Reading a nanobody's grip on HypA, one substitution at a time

A single valine sits among the residues this binder reaches for, and side chains from two of the nanobody's loops rest against it. Around it lie a histidine, a threonine, a cysteine and a pair of glycines, with acidic residues to one side and an arginine to another. The target is HypA, a hydrogenase maturation factor that helps supply nickel to the enzyme. The binder is a nanobody. Everything here, structures and outcomes alike, is computed rather than measured, and real binding may differ.

Target sequence: MHELGILMEIVKTVEKFAVENQVDKIETLVLQIGEISSVIPEYMKKVYPAAVEDTMLENAELEIEILPANGLCLDCGKEFHATVCGGICPDCGSRNMKLVSGRDFFIKEIVCT

Starting nanobody: QVQLQESGGGLVQAGGSLRLSCAASGRTDRINVMGWFRQAPGTEREFVAAIVLSGGRTYYADSVKGRFTISIDKAKNTVYLQMNSLKPEDTAVYYCAARLKRSTNPRYSYWGQGTQVTVSS

Residues are numbered sequentially along each chain, not by an antibody scheme. The valine is the target's V84. In the starting model the binder's Y59, in CDR2, and Y108, in CDR3, both pack on it, and Y108 also hydrogen-bonds to its backbone. Elsewhere in CDR3, R99 rests on the target's T83, R102 forms a salt bridge with E42, and P106 sits against A82. The framework contributes F37 on I88, F47 on C85 and P90, and a salt bridge from E44 to R95. One blemish is D62, which lies close to the target's D91, a like charge. Each round below changes the reference, meaning the best design so far.

What happens if the long, charged arginine in CDR3 becomes a greasy leucine, R99L? It is predicted to be strongly damaging, and the reference stays as it is. R99 packs on the target's T83; with L99 the model no longer settles on a reliable placement, so no new contacts can be read. Loss of the positive charge is a likely factor, since acidic E35 belongs to the same site.

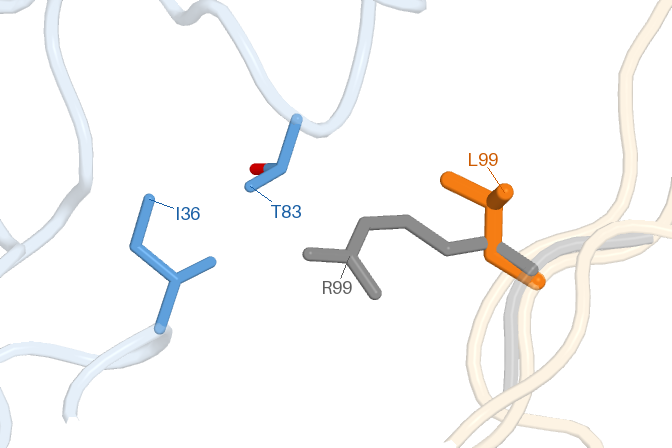
R99L laid onto the earlier design's pose, with the old side chain gray, the new one orange and the target's I36 and T83 blue. Each close-up shows one of several predicted models, with close polar atoms joined by dashes; a bond that most other predictions lack is treated as absent in the text.

Can the CDR2 tyrosine give way to a small acid, Y59D? This substitution ranks far lower, so Y59 remains. The tyrosine lies against the target's V84, and the aspartate leaves no dependable pose to inspect. A short, charged side chain is probably a poor partner for a greasy valine.

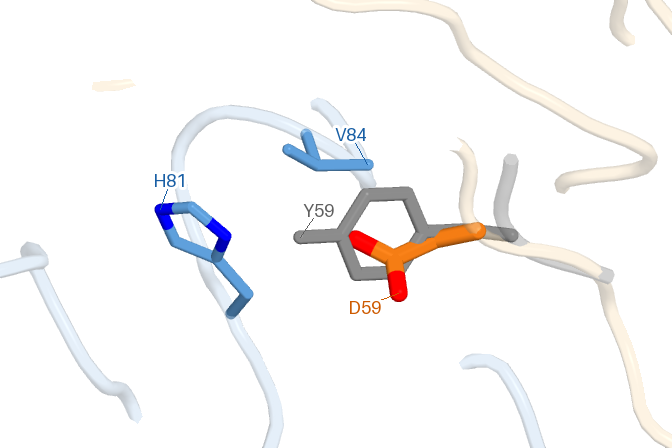
Y59D, shown with the target's H81 and V84.

Would an uncharged side chain fare differently there, with a second change in CDR3: Y59N+R102H? The pair is predicted to be highly deleterious, and neither change is kept. Y59 packs on the target's V84 and R102 bridges to E42, but the changed design has no trustworthy arrangement. Asparagine, like aspartate, lacks the ring that covers the valine, which may contribute. The share owed to R102H cannot be separated.

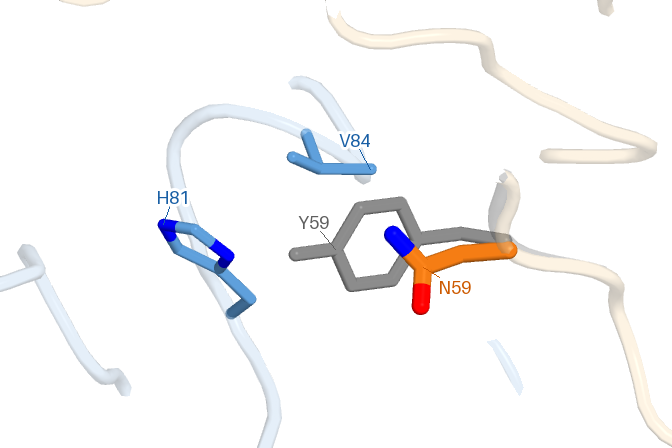
Y59N laid onto the earlier design's pose, with the target's H81 and V84.

What if position 59 stays greasy but shrinks, while the other tyrosine on V84 grows, as in Y59V+Y108W? The result is predicted to be neutral, level with the reference, which is retained. Yet the binder sits differently. V59 now packs on the target's K98 and V100, while W108 packs on C76 and G77, its side chain hydrogen-bonding to the backbone of L74. The two designs rank alike by different routes, so this says little about either residue in the original pose.

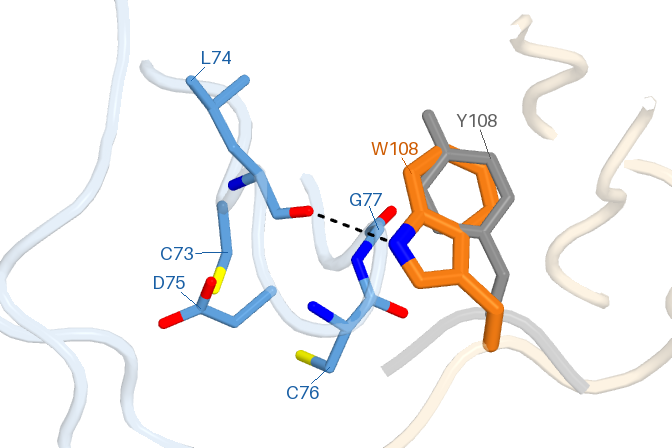
Y108W, with the old binder laid onto the new pose and the target's C73, L74, D75, C76 and G77 drawn.

How much can a single added hydroxyl matter in CDR2, as in A50S? A great deal, in silico: the variant falls far below the reference and is dropped. A50 only grazes the target's V84, so few contacts are at stake, and the serine version gives no firm pose. The contacts alone do not explain so large a drop. Serine is both bulkier and more polar than alanine, and either could be at fault.

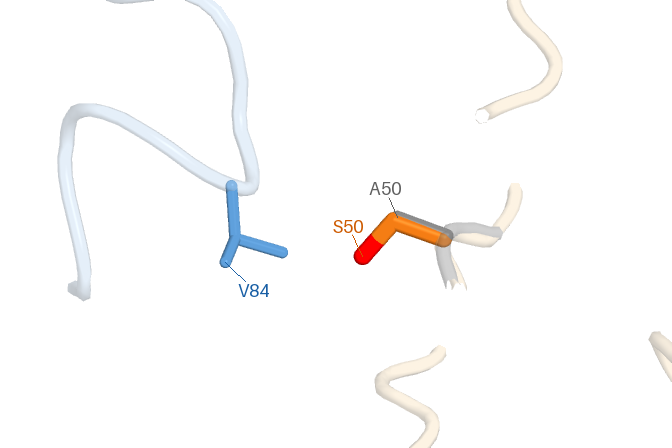
A50S laid onto the earlier design's pose, with the target's V84.

Does a greasy replacement at the same spot, A50V, do any better against a greasy neighbor? No; it too is predicted to destabilize the complex severely, and alanine stays. Again the light touch on the target's V84 is replaced by no reliable placement. Because valine is not polar, polarity cannot be the whole story. Size is the simpler inference: there may be little room beyond alanine.

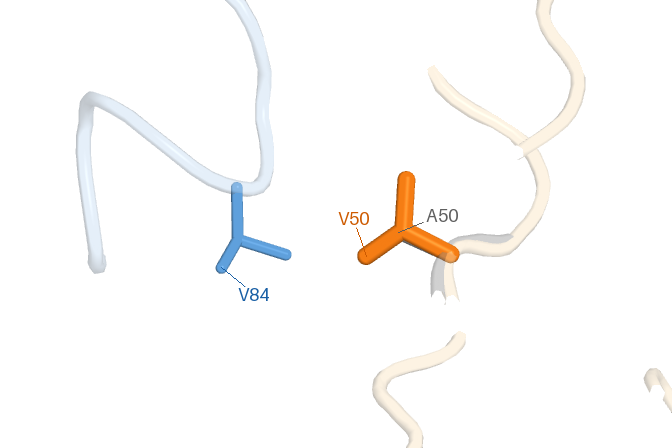
A50V laid onto the earlier design's pose, with the target's V84.

Are two conservative swaps in CDR3, K101R+T104S, harmless? Together they underperform the reference by a wide margin in silico, and both are discarded. K101 has no lasting contact with the target, and T104 only brushes I36, S37, S38 and R103. Charge is kept at one position and a hydroxyl at the other, so the contacts offer no clear reason, and the two effects cannot be told apart.

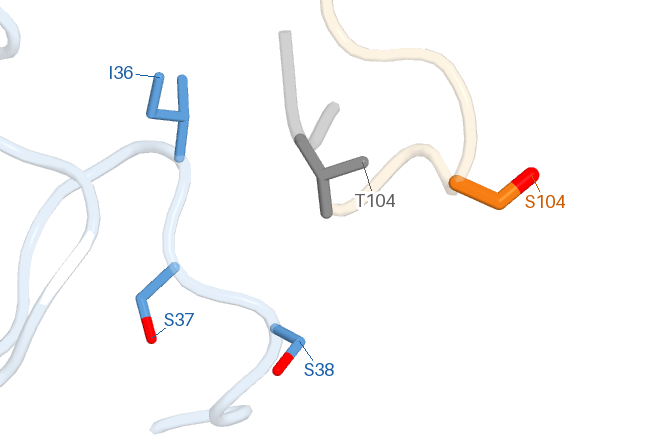
T104S laid onto the earlier design's pose, with the target's I36, S37 and S38.

What follows from trading small for large in CDR2 and charge for an aromatic ring in CDR3, A50L+R102F? The combination is predicted to be severely damaging, leaving the reference unchanged. A50 sits lightly near the target's V84, and R102 holds a salt bridge with E42 that phenylalanine, being uncharged, cannot make. Leucine is also larger than alanine. Either change could be responsible, and there is no dependable pose to decide between them.

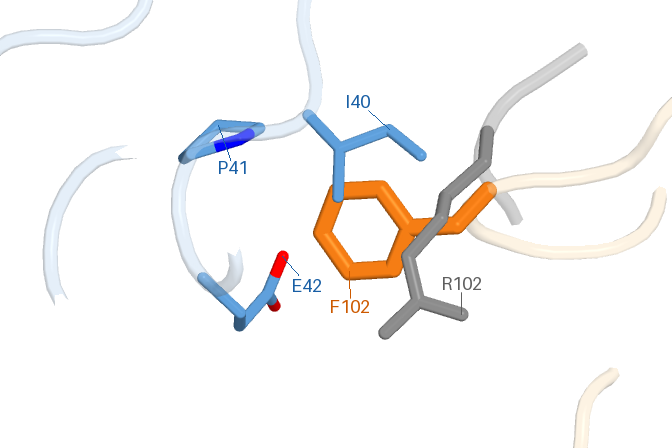
R102F laid onto the earlier design's pose, with the target's I40, P41 and E42.

Can CDR1 be drawn into the interface by V33Y, alongside N105S in CDR3? This pair ranks far higher and becomes the new reference, so Y33 and S105 are carried forward. V33 had no steady contact with the target; Y33 hydrogen-bonds to E35 and packs on E35, T83 and V84. Position 105 changes little, still only grazing I36 and now T83. A tyrosine can offer both a ring and a hydroxyl, which suits this mixed patch, but the gain belongs to the pair.

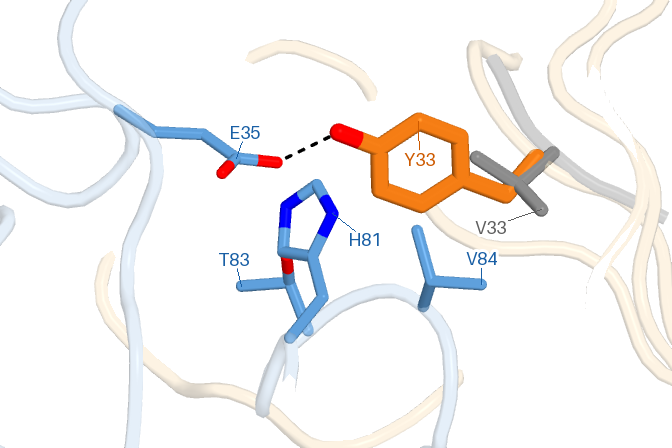
V33Y, shown with the target's E35, H81, T83 and V84.

From this new reference, do two subtle changes, N32S in CDR1 and V52I in CDR2, fit in? They are predicted to be strongly deleterious together, and N32 and V52 remain. Both residues merely skim the target, at E35 and V84 respectively, and lose even that. The whole binder shifts, giving up F37's packing on G86, E44's salt bridge with R95 and a hydrogen bond from R45's backbone to R95. Those losses fit the result, but which substitution sets off the shift is unknown.

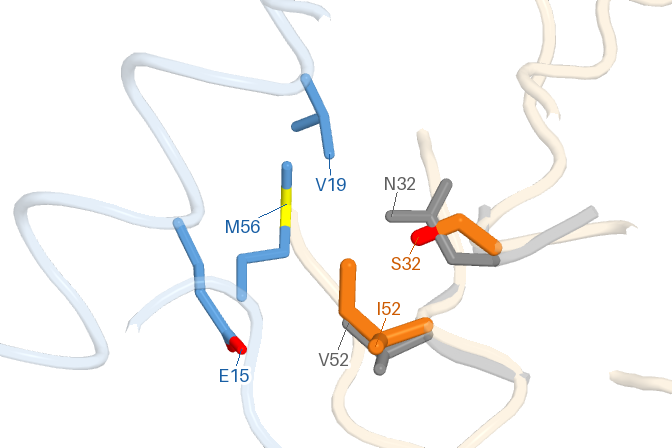
N32S and V52I, with the old binder laid onto the new pose and the target's E15, V19 and M56 drawn.

Might an aromatic ring replace the arginine of CDR3, with a trimmed neighbor, in R99Y+T104S? The pair ranks far lower and is not kept. R99 had been packing on the target's T83; Y99 instead packs on and hydrogen-bonds to Q22 in a shifted pose, and S104 has no lasting contact. The tyrosine finds a partner, but away from the original site. Lost positive charge is again a plausible cause, though T104S is present too.

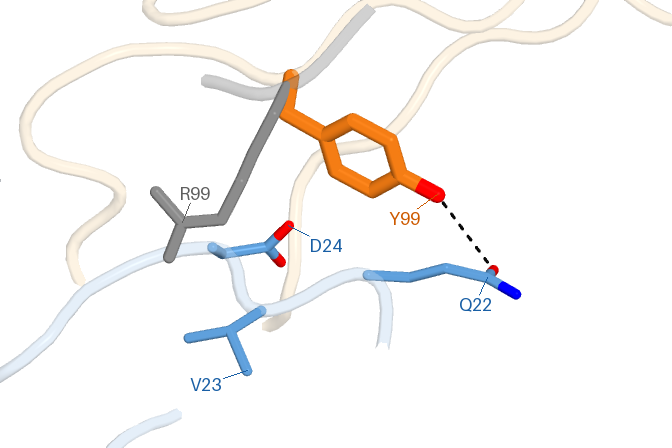
R99Y, with the old binder laid onto the new pose and the target's Q22, V23 and D24 drawn.

Is more contact always better, as when S105G+P106F puts a large ring near the tip of CDR3? Here the pair is predicted to be plainly damaging, and the reference holds. P106 packs on the target's A82 and T83, whereas F106 reaches I36, A82, T83, G87, M97 and L99. G105 still only grazes I36 and T83. The wider contact does not explain the lower rank; the bulk of the ring or the added flexibility of glycine may carry a cost.

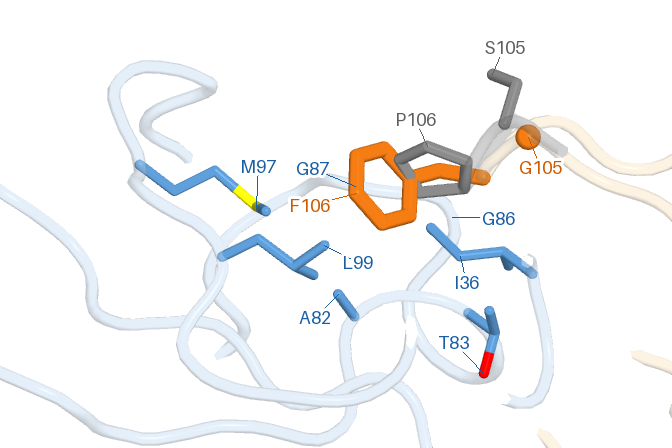
S105G and P106F, shown with the target's I36, A82, T83, G86, G87, M97 and L99.

What does a mid-sized, branched greasy side chain do at that position, in P106I alone? It is predicted to be beneficial, a clear gain, and I106 joins the reference. The contact with the target's A82 gives way to packing on T83 and M97, and the neighboring T104 now packs on I36. Greasy isoleucine is a natural match for methionine, which may help. As the only substitution made, it can take the credit.

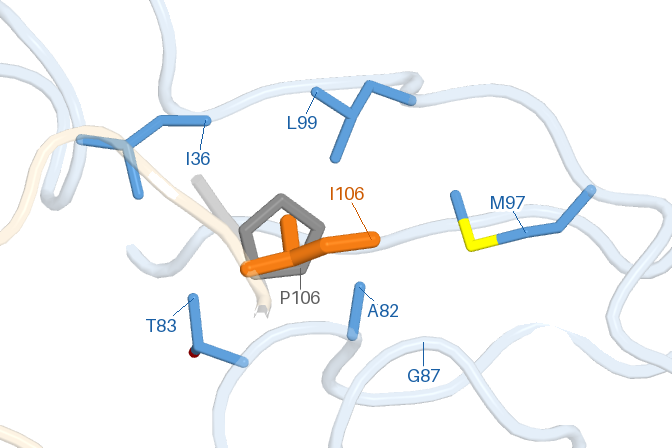
P106I, shown with the target's I36, A82, T83, G87, M97 and L99.

Can CDR3 take a new ring at one position while losing one at another, S103F+Y108N? The model says no: the pair is predicted to be highly destabilizing and is set aside. S103 hardly meets the target's E35 and I36, while Y108 packs on V84 and G86 and hydrogen-bonds to V84's backbone. Asparagine has no ring to cover the valine, a likely weakness, but S103F may matter as well, and no firm pose emerges.

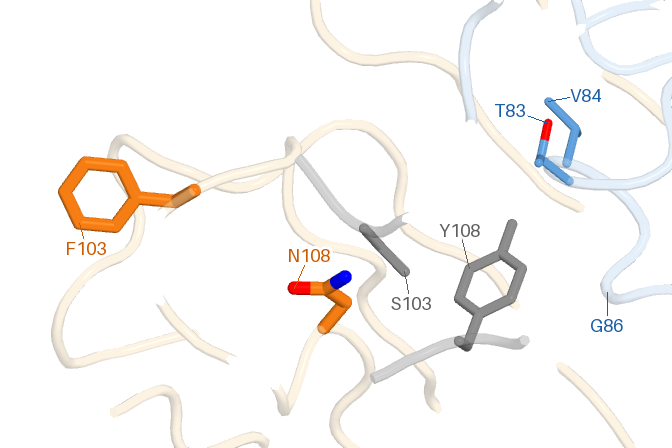
S103F and Y108N laid onto the earlier design's pose, with the target's T83, V84 and G86.

Does R99Y behave differently by itself, now that Y33 and I106 are in place? It still underperforms in silico by a wide margin, and R99 stays. In this reference R99 makes a salt bridge with the target's E35 and packs on T83; Y99 keeps no steady contact. Also gone are Y33's packing on E35, A50's on V84 and Y59's hydrogen bond to H81. With no companion change to blame, the uncharged tyrosine's inability to pair with E35 is a reasonable explanation.

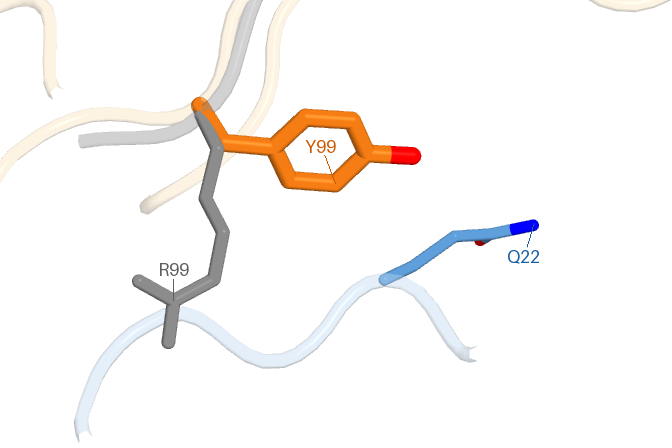
R99Y, with the old binder laid onto the new pose and the target's Q22 drawn.

Is the CDR1 tyrosine still needed, or can Y33V+S105D stand in? The pair is predicted to be tolerated, about equal to the reference, which is not replaced. V33 keeps packing on the target's V84 but loses E35 and T83; D105 still only brushes I36 and T83. R99's salt bridge with E35, A50's packing on V84 and I106's on T83 disappear too. The contacts do not show why so many losses cost so little, and S105D could be offsetting a cost at position 33.

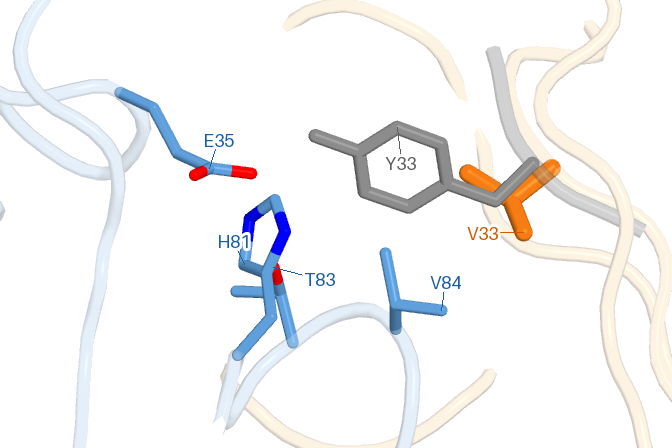
Y33V, shown with the target's E35, H81, T83 and V84.

What if position 33 turns acidic while T104 lengthens, Y33D+T104M? This is predicted to be severely deleterious, and both residues revert. Y33 had bonded to the target's E35 and packed on E35, T83 and V84, while T104 had packed on I36; the variant gives no reliable pose. An aspartate facing E35 would set like charges near each other, a probable problem, though T104M may share the blame.

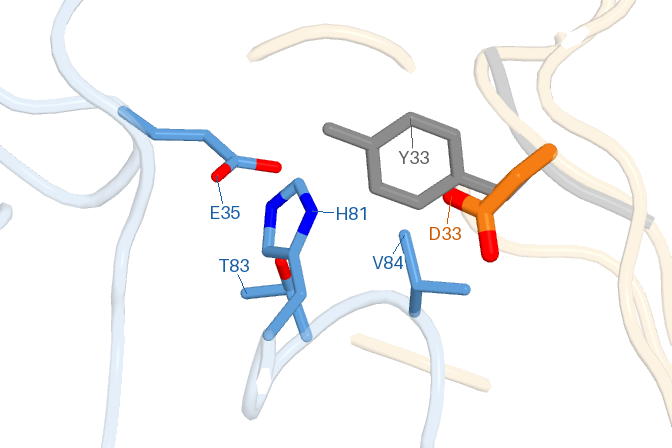
Y33D laid onto the earlier design's pose, with the target's E35, H81, T83 and V84.

The overall best is therefore the reference carrying V33Y, N105S and P106I. It is predicted to far outperform the starting nanobody, with moderate confidence in its modelled interface.

Final nanobody: QVQLQESGGGLVQAGGSLRLSCAASGRTDRINYMGWFRQAPGTEREFVAAIVLSGGRTYYADSVKGRFTISIDKAKNTVYLQMNSLKPEDTAVYYCAARLKRSTSIRYSYWGQGTQVTVSS

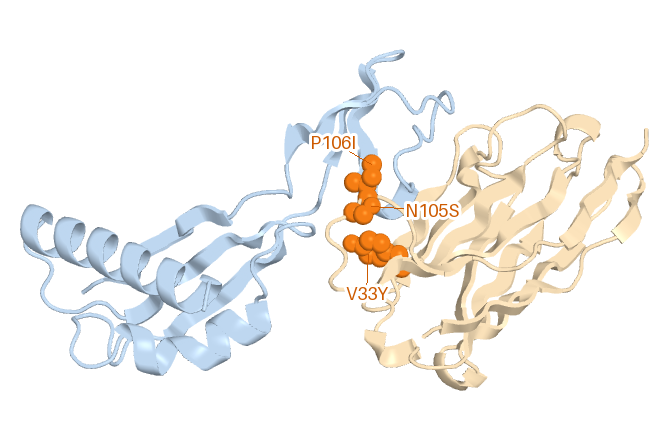
The whole final complex, with the target pale blue, the binder pale orange and the side chains that differ from the start as orange spheres.

What, then, does this target want from a binder? The predictions favor a greasy and aromatic cover over V84, supplied by Y59 and Y108. Small polar replacements at 59 fare badly, while the tolerated pair with V59 and W108 relies on another pose. They favor a positive charge at 99, near E35: leucine and tyrosine both fail there. R102 opposite E42 looks worth keeping for the same reason of charge, although it was only ever changed in company.

At 106 a mid-sized greasy side chain, isoleucine, is favored beside T83 and M97; phenylalanine, tried together with S105G, gains contacts but not rank. Position 33 suits tyrosine and may accept valine, while an acid near E35 looks risky; all of these were tested in pairs. Position 50 favors alanine, since serine and valine each fail alone. F37, F47 and E44 appear to anchor the framework side against C85, G86, I88, P90 and R95, but they were never varied. D62 beside D91 remains an untested like-charge pairing. Above all, the predictions favor keeping the pose intact over simply collecting more contacts.